# Side-chain swaps in a minibinder against a Vibrionaceae acetyltransferase

The target is a putative acetyltransferase from Vibrionaceae, possibly one domain of a larger protein. Its site comprises β-strands and the helices and loops beside them, and the binder is an 84-residue minibinder.

Target sequence: MFLSGTGIVYAIVLKETMEVIGTVSFPKIENGEGLLGYWLGVPYWGNGYATEASSLLISYMKEHRGLTQLQVTHLADNARSRSVINKLGVTYKGNQINHLQGKEREVCVYISTL

Starting binder: MKKYSGDYPLIIESPDVYHYLVRGFEPEEAKKYYEKNKDEFGKEGKEIQKRLVKLFKENPPEESSYSEEEIKERLKIIEKILNN

In silico complex, binder last:
Amino acid sequence: MFLSGTGIVYAIVLKETMEVIGTVSFPKIENGEGLLGYWLGVPYWGNGYATEASSLLISYMKEHRGLTQLQVTHLADNARSRSVINKLGVTYKGNQINHLQGKEREVCVYISTL
Amino acid sequence: MKKYSGDYPLIIESPDVYHYLVRGFEPEEAKKYYEKNKDEFGKEGKEIQKRLVKLFKENPPEESSYSEEEIKERLKIIEKILNN
Repeated sequence: MFLSGTGIVYAIVLKETMEVIGTVSFPKIENGEGLLGYWLGVPYWGNGYATEASSLLISYMKEHRGLTQLQVTHLADNARSRSVINKLGVTYKGNQINHLQGKEREVCVYISTL
Repeated sequence: MKKYSGDYPLIIESPDVYHYLVRGFEPEEAKKYYEKNKDEFGKEGKEIQKRLVKLFKENPPEESSYSEEEIKERLKIIEKILNN
């Protein structure tokens, strides 16, 4: 996958301390459809940070970059990512098998029309 | 650098450490992209990158296109760039 000029990445930062705690991104945007990615360091889990940061970026992309459809996935056994993703108001589409880290891994796929 | 803020936290535009480390960037294309854009963010952006690299080392992502060994190799490349 090639990301030059079509993707956007933001660092997630705590206002009070300016601590960098993770990233949120759209690595690929094609025909108004974007795949959301996020990653948060373990010490910062459980505070709603990933959901809020993702919502900020989605809103920005909808208002300013022509985003009309959102896709996001998580590993099928990843309850934490499922919890974050469900709070984004997306619709479960189904599962698929992805090739990750040299293995076939099952992922859950969600979409939303914006 | 663009910054956006909600109730908590804020997001700050950043060079693409995550996708270089864990997603399907070809190594040479990813290196060129990172080298080309690293100075665009100035001193503050470079500091953000150093903190992201530290966080990645302490909290390796579970969902990656690359093996752990490939991620380690890519971290070394980024660290050399950031420490120059």

Every structure here is modeled, and every binding outcome is a prediction from the modeled interface, not a measurement. Each candidate is compared with the parent sequence, the best design up to that point. Residues belong to the binder unless marked as the target's.

## Pro9Val and Ser65Pro

Pro9, on the binder's second strand, rests against target Glu52, while loop residue Ser65 grazes target Gln101. The candidate is a better predicted binder and becomes the parent sequence. Val9 reaches target Ile12, Tyr49, Glu52 and Ala53 and forms a backbone hydrogen bond to Glu52, and Pro65 meets target Leu100. Valine suits a strand and offers the backbone NH that proline lacks, though either swap may contribute.

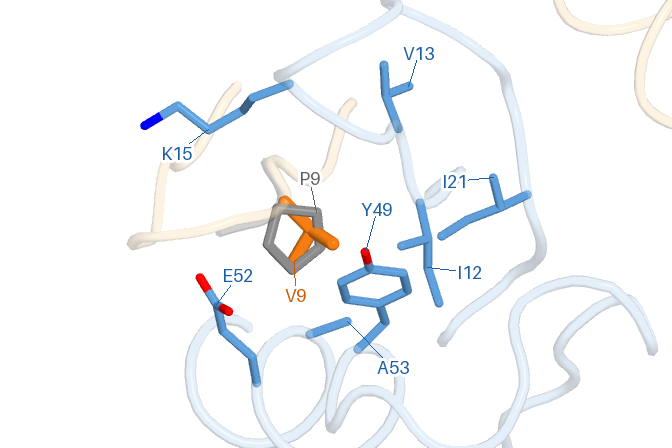
Pro9Val near target Ile12, Tyr49 and Glu52, with the old side chain gray, the new one orange and target residues blue. These views use one predicted model apiece and draw its polar contacts as dashes; the text counts only contacts that most of the models share.

## Glu13Gln and Tyr33Phe

Glu13 lies against target Tyr10, and Tyr33 has no lasting contact. These swaps are predicted to be harmless but bring no gain, so the parent sequence stays. Gln13 keeps the contact, which suggests that it needs no charge, and Phe33 touches target Gly5.

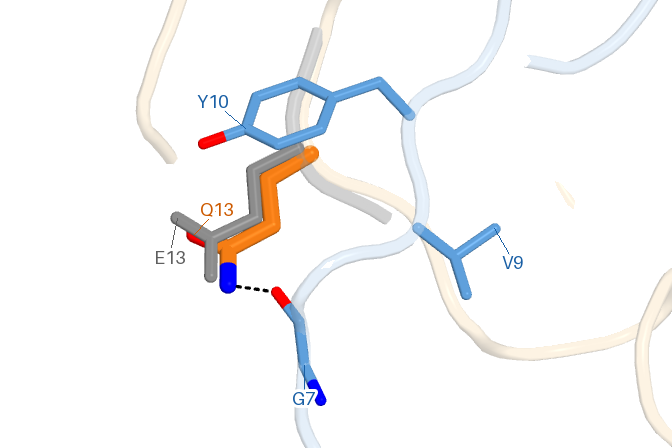
Glu13Gln beside target Val9 and Tyr10.

## Ile11Pro, Leu52Phe, Leu55Phe and Phe56Gln

Strand residue Ile11 sits among target Tyr10, Ile12, Ala53, Leu56 and Leu57. On the third helix, Leu52 touches target Val20 and Thr23, Leu55 touches target Ile21, Trp39 and Gly41, and Phe56 shares Trp39. The combination is predicted to be very harmful and is discarded. Both new phenylalanines keep contact, but Pro11 loses target Ile12 and Leu57, and Gln56 leaves target Trp39. A distorted strand and reduced hydrophobic burial are plausible causes.

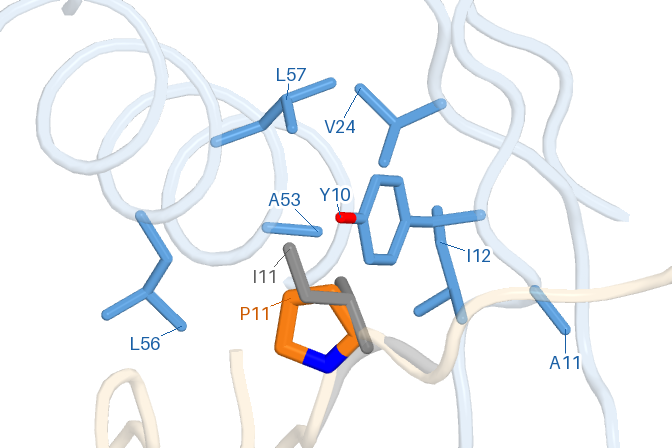
Ile11Pro among target Tyr10, Ile12, Leu56 and Leu57.

## Lys2Ile and Leu52Asn

Lys2 hydrogen-bonds to target Tyr60 and lies near the like-charged target Arg65, while Leu52 covers target Val20 and Thr23. A far poorer predicted binder results, and it is dropped. The model cannot place it reliably, so its contacts are unknown. Polar asparagine may fit badly against target Val20, and isoleucine cannot supply lysine's side-chain hydrogen bond.

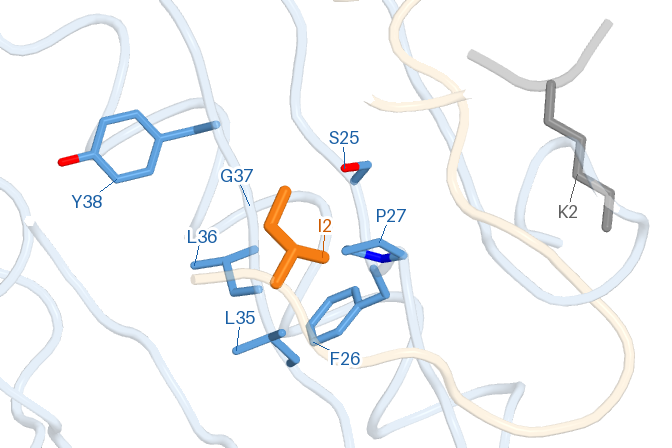
Lys2Ile laid onto the parent's pose, with target Phe26, Pro27 and Tyr38 drawn.

## Ser14Thr and Tyr18Leu

Ser14, just past the second strand, pairs its backbone with target Val9, and Tyr18 brushes target Thr23. The pair is predicted to be helpful and is carried forward. Thr14 keeps the backbone bond and adds nonpolar contact with target Val9, whereas Leu18 makes no lasting contact. Threonine's extra methyl group is a possible source of the gain.

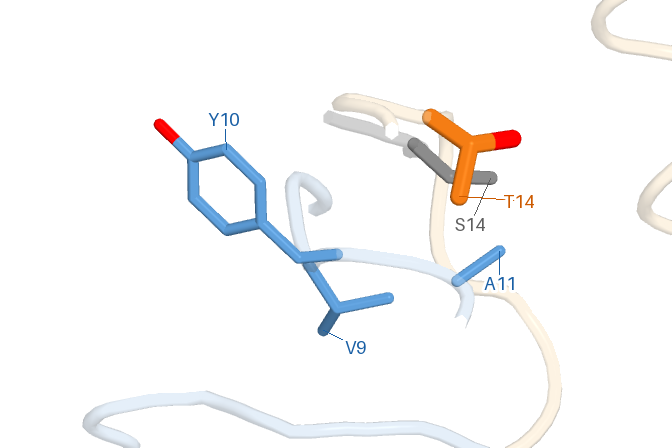
Ser14Thr beside target Val9, Tyr10 and Ala11.

## Asn37Lys and Leu52Gln

Asn37 skims target Gly7, and Leu52 lies across target Val20, Gly22 and Thr23. The swaps are predicted to be strongly harmful and are not kept. No dependable binding geometry emerges. Both candidates with an amide at position 52 fare badly, which points to a need for nonpolar character there, although neither isolates the swap.

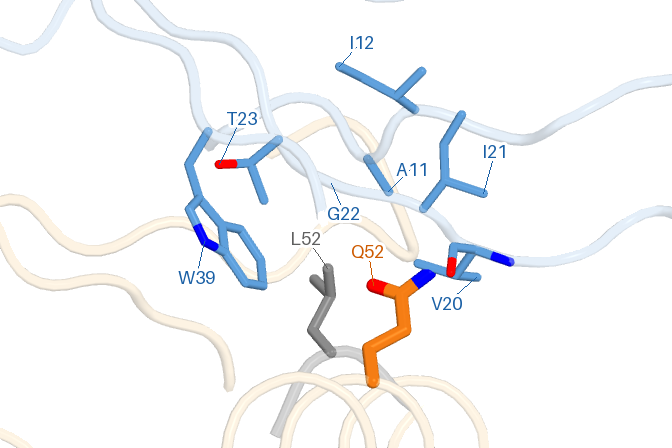
Leu52Gln laid onto the parent's pose, near target Val20, Gly22 and Thr23.

## Leu10Arg, Pro15Asn, Asp16Leu and Ile48Leu

Leu10 pairs its backbone with target Val13 and leans on that residue and target Lys15. Asp16 bonds to the backbone of target Gly7 and touches target Val9. Pro15 only grazes target Gly7, as Ile48 does target Ala11 and Val20. This candidate is a poorer predicted binder and is set aside. Arg10 retains just the backbone bond, and Asn15 and Leu16 are disengaged. These losses, and perhaps a positive charge near target Lys15, seem to outweigh the closer fit of Leu48.

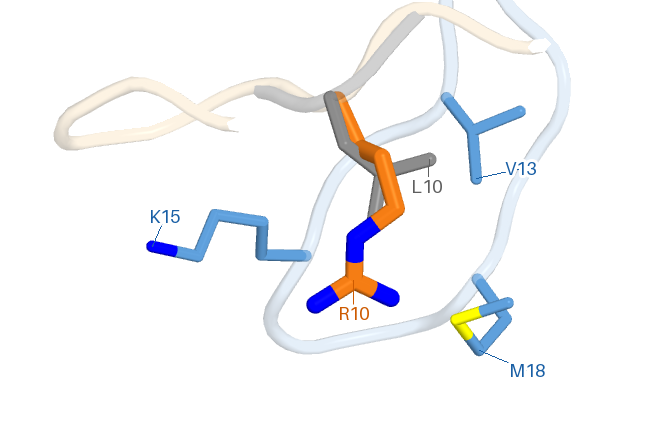
Leu10Arg near target Val13, Lys15 and Met18.

## Lys2Leu, Arg51Met, Glu62Trp and Glu63Gln

Lys2 bonds to target Tyr60, and Arg51 rests on target Val20. In the following loop, Glu62 forms a salt bridge with target Arg80, and Glu63 touches target Leu75 and bonds to its backbone. The set is predicted to be harmful, leaving the parent sequence in place. Met51 and Gln63 keep their nonpolar contacts, but all the polar links just named disappear, which probably explains the decline.

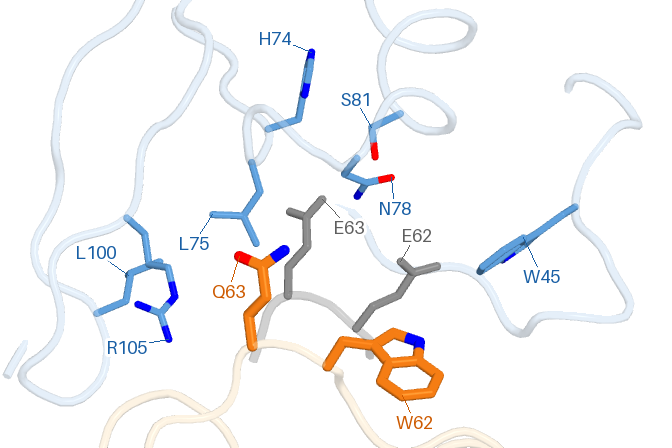
Glu63Gln and Glu62Trp near target His74, Leu75 and Asn78.

## His19Pro and Asn59Gly

His19, in the first helix, contacts target Val9 and Pro27. Asn59 lies against target Gly41 and Val42 and bonds to the latter's backbone. The candidate proves a much poorer predicted binder and is abandoned. Its placement is too uncertain to assign contacts, but proline may disrupt the helix, and glycine removes a hydrogen-bonding side chain.

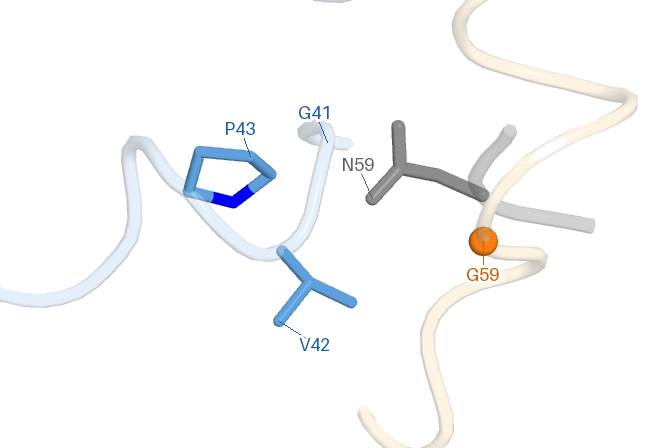
Asn59Gly beside target Gly41, Val42 and Pro43.

## Tyr4Phe, Tyr8Val, Pro15Lys and Tyr20Phe

Tyr4 lies against target Tyr10 and Tyr60. Tyr8 touches target Tyr49 and makes backbone bonds to target Lys15 and Glu52. Pro15 brushes target Gly7, and Tyr20 bonds to the target backbone from Gly5 to Gly7. Together the swaps are predicted to be harmful and are rejected. The binder moves: Val8 takes the pocket that held Val9, and Asp7 slides into Tyr8's place, near the like-charged target Glu52. Both phenylalanines lose contact, while Lys15 stays marginal. The strand appears to slip by one residue.

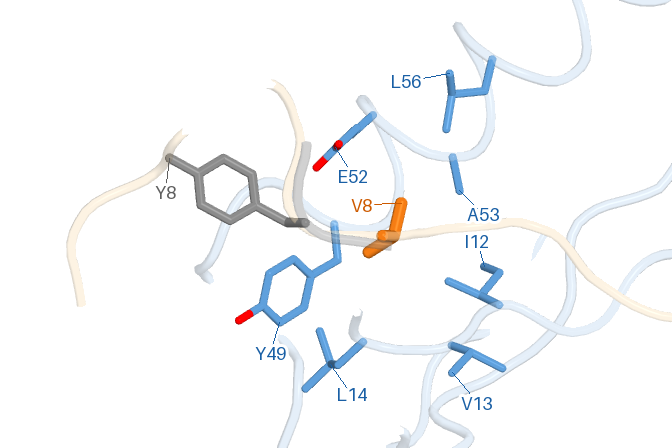
Tyr8Val near target Ile12, Tyr49 and Glu52, with the old binder laid onto the new pose.

## Tyr8Val and Asp16Tyr

Tyr8 contacts target Lys15, Tyr49 and Glu52, while Asp16 engages target Gly7 and Val9. The result is a poorer predicted binder, so the parent sequence stands. Val8 again settles against target Ile12 and Ala53, and Tyr4 and Tyr16 end up without lasting contacts. The repeated movement suggests that valine at position 8 competes for its neighbor's pocket.

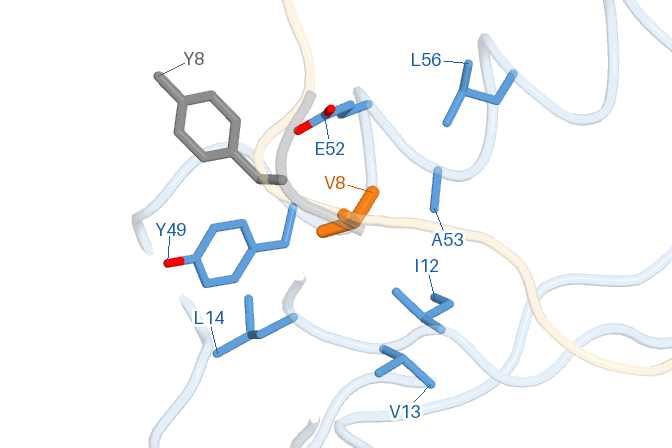
Tyr8Val among target Ile12, Tyr49 and Ala53, with the old binder laid onto the new pose.

## Tyr8Lys and Lys80Glu

Tyr8 offers its side chain to target Tyr49 and its backbone to target Lys15 and Glu52, while Lys80 has no lasting contact. Predicted binding is essentially unchanged, and the swaps are not adopted. Lys8 preserves all of these interactions and Glu80 stays free, so position 8 seems not to need an aromatic ring.

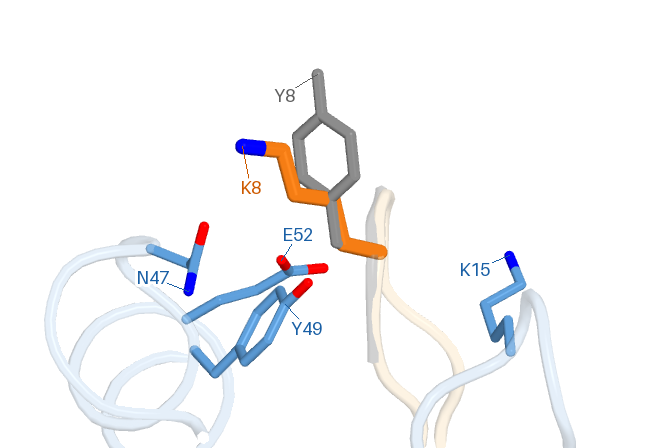
Tyr8Lys near target Lys15, Tyr49 and Glu52.

## Tyr8Gln and Val9Ala

Tyr8 lies on target Tyr49, and Val9 fills the pocket lined by target Ile12, Tyr49, Glu52 and Ala53. This pair is predicted to be harmless, without displacing the parent sequence. Ala9 keeps only its backbone bond, while Gln8 adds hydrogen bonds to target Glu52 and the backbone of target Asn47. The gain and loss may cancel.

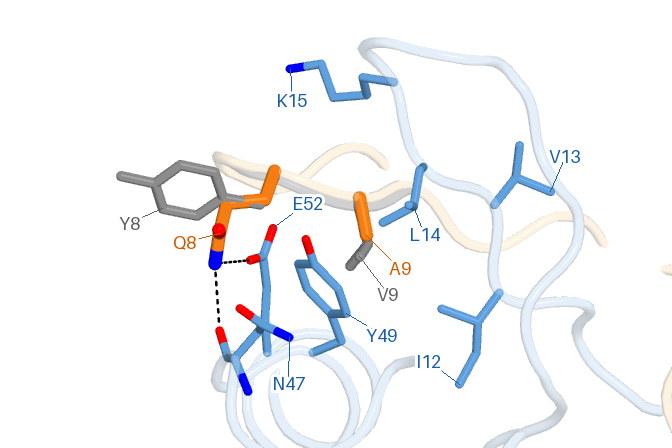
Val9Ala and Tyr8Gln near target Ile12, Asn47, Tyr49 and Glu52.

## Asp7Ser and Leu10Glu

Asp7 makes a backbone bond to target Glu52, and Leu10 lies along target Val13 and Lys15. The candidate is neither a better nor a poorer predicted binder and is not kept. Backbone bonds survive at both positions, and Glu10 still touches target Lys15, though its side chain leaves target Val13. An acid may suit that lysine better than the arginine tried earlier.

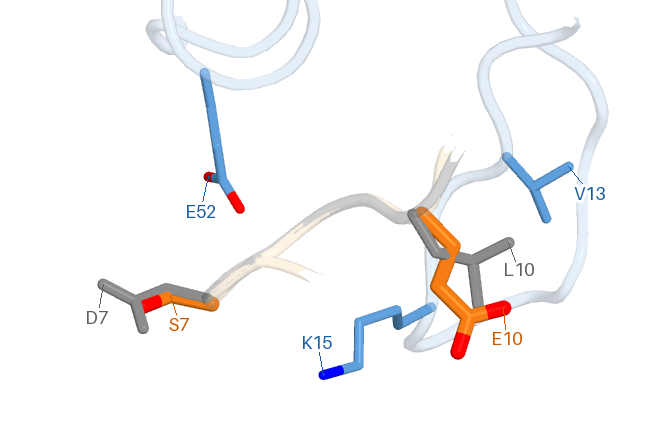
Leu10Glu and Asp7Ser near target Val13, Lys15 and Glu52.

## Arg51Ser, Leu52Val, Phe56Met and Ser67Asn

Arg51 and Leu52 share target Val20, with Leu52 extending to target Gly22 and Thr23. Phe56 rests on target Trp39, and Ser67 has no lasting contact. The combination is predicted to be helpful and becomes the parent sequence. Ser51 and Val52 still touch target Val20, and Met56 retains target Trp39. Asn67 now meets target Gln101, with which Pro65 gains a backbone bond. A better-seated helix or a firmer loop could be responsible.

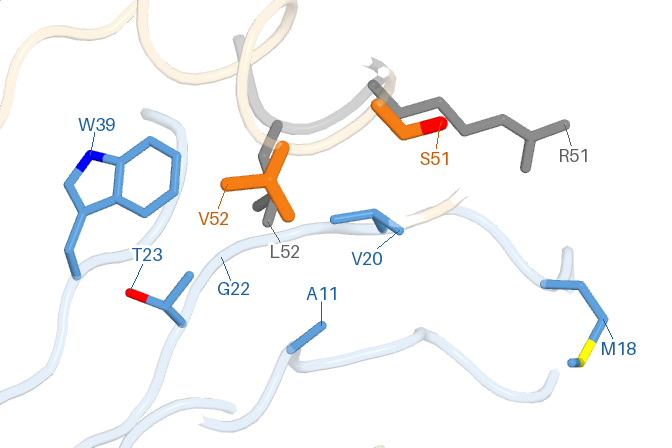
Leu52Val and Arg51Ser near target Val20, Thr23 and Trp39.

## Val9Thr and Met56Phe

Val9 occupies the pocket by target Ile12 and Ala53, and Met56 contacts target Trp39. These swaps make a far poorer predicted binder and are discarded. The model finds no trustworthy arrangement. Since earlier parents carry Phe56, suspicion falls on burying threonine's hydroxyl, a cost that alanine avoids, though phenylalanine may also fit the altered helix less well.

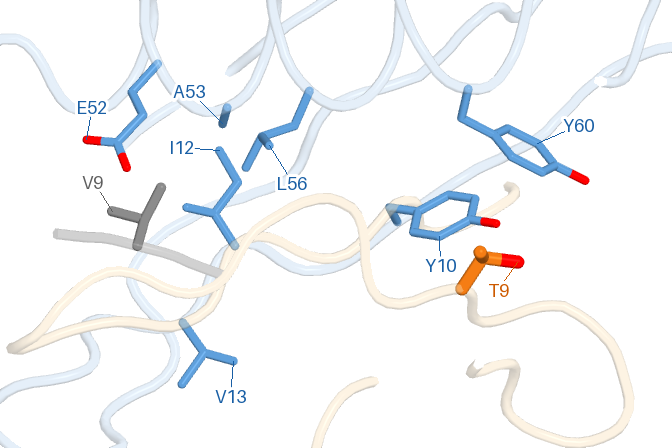
Val9Thr laid onto the parent's pose, near target Ile12, Glu52 and Ala53.

## The resulting design

The best design carries Pro9Val, Ser14Thr, Tyr18Leu, Arg51Ser, Leu52Val, Phe56Met, Ser65Pro and Ser67Asn. It is a far better predicted binder than the start, and its interface is modeled with confidence.

Final binder: MKKYSGDYVLIIETPDVLHYLVRGFEPEEAKKYYEKNKDEFGKEGKEIQKSVVKLMKENPPEESPYNEEEIKERLKIIEKILNN

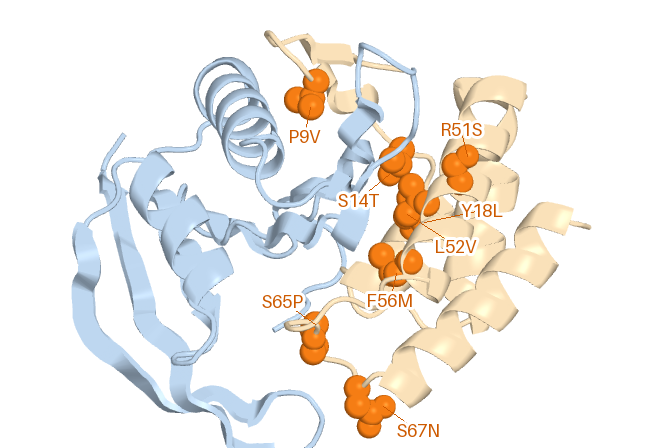
The final complex, with the target pale blue, the binder pale orange and side chains that differ from the start as orange spheres.

## What the predictions favor

The predictions favor a binder strand paired with the target backbone from Val9 to Lys15. Valine at position 9 and isoleucine at 11 fill the hydrophobic surface around target Ile12 and Ala53, and threonine suits position 14. Position 8 accepts tyrosine, lysine or glutamine, while positions 7, 10 and 13 tolerate some polar swaps.

On the third helix, nonpolar side chains at 52, 55 and 56 cover target Val20, Ile21 and Trp39. Lys2, Asn59, Glu62 and Glu63 supply peripheral hydrogen bonds, and Pro65 and Asn67 engage target Gln101.

Because the swaps come in groups, individual effects remain inferences. With that caution, the predictions argue against proline at 11 or 19, valine at 8, threonine at 9, amides at 52 or 56, bulky replacements for Asp16, and stripping away the peripheral polar contacts.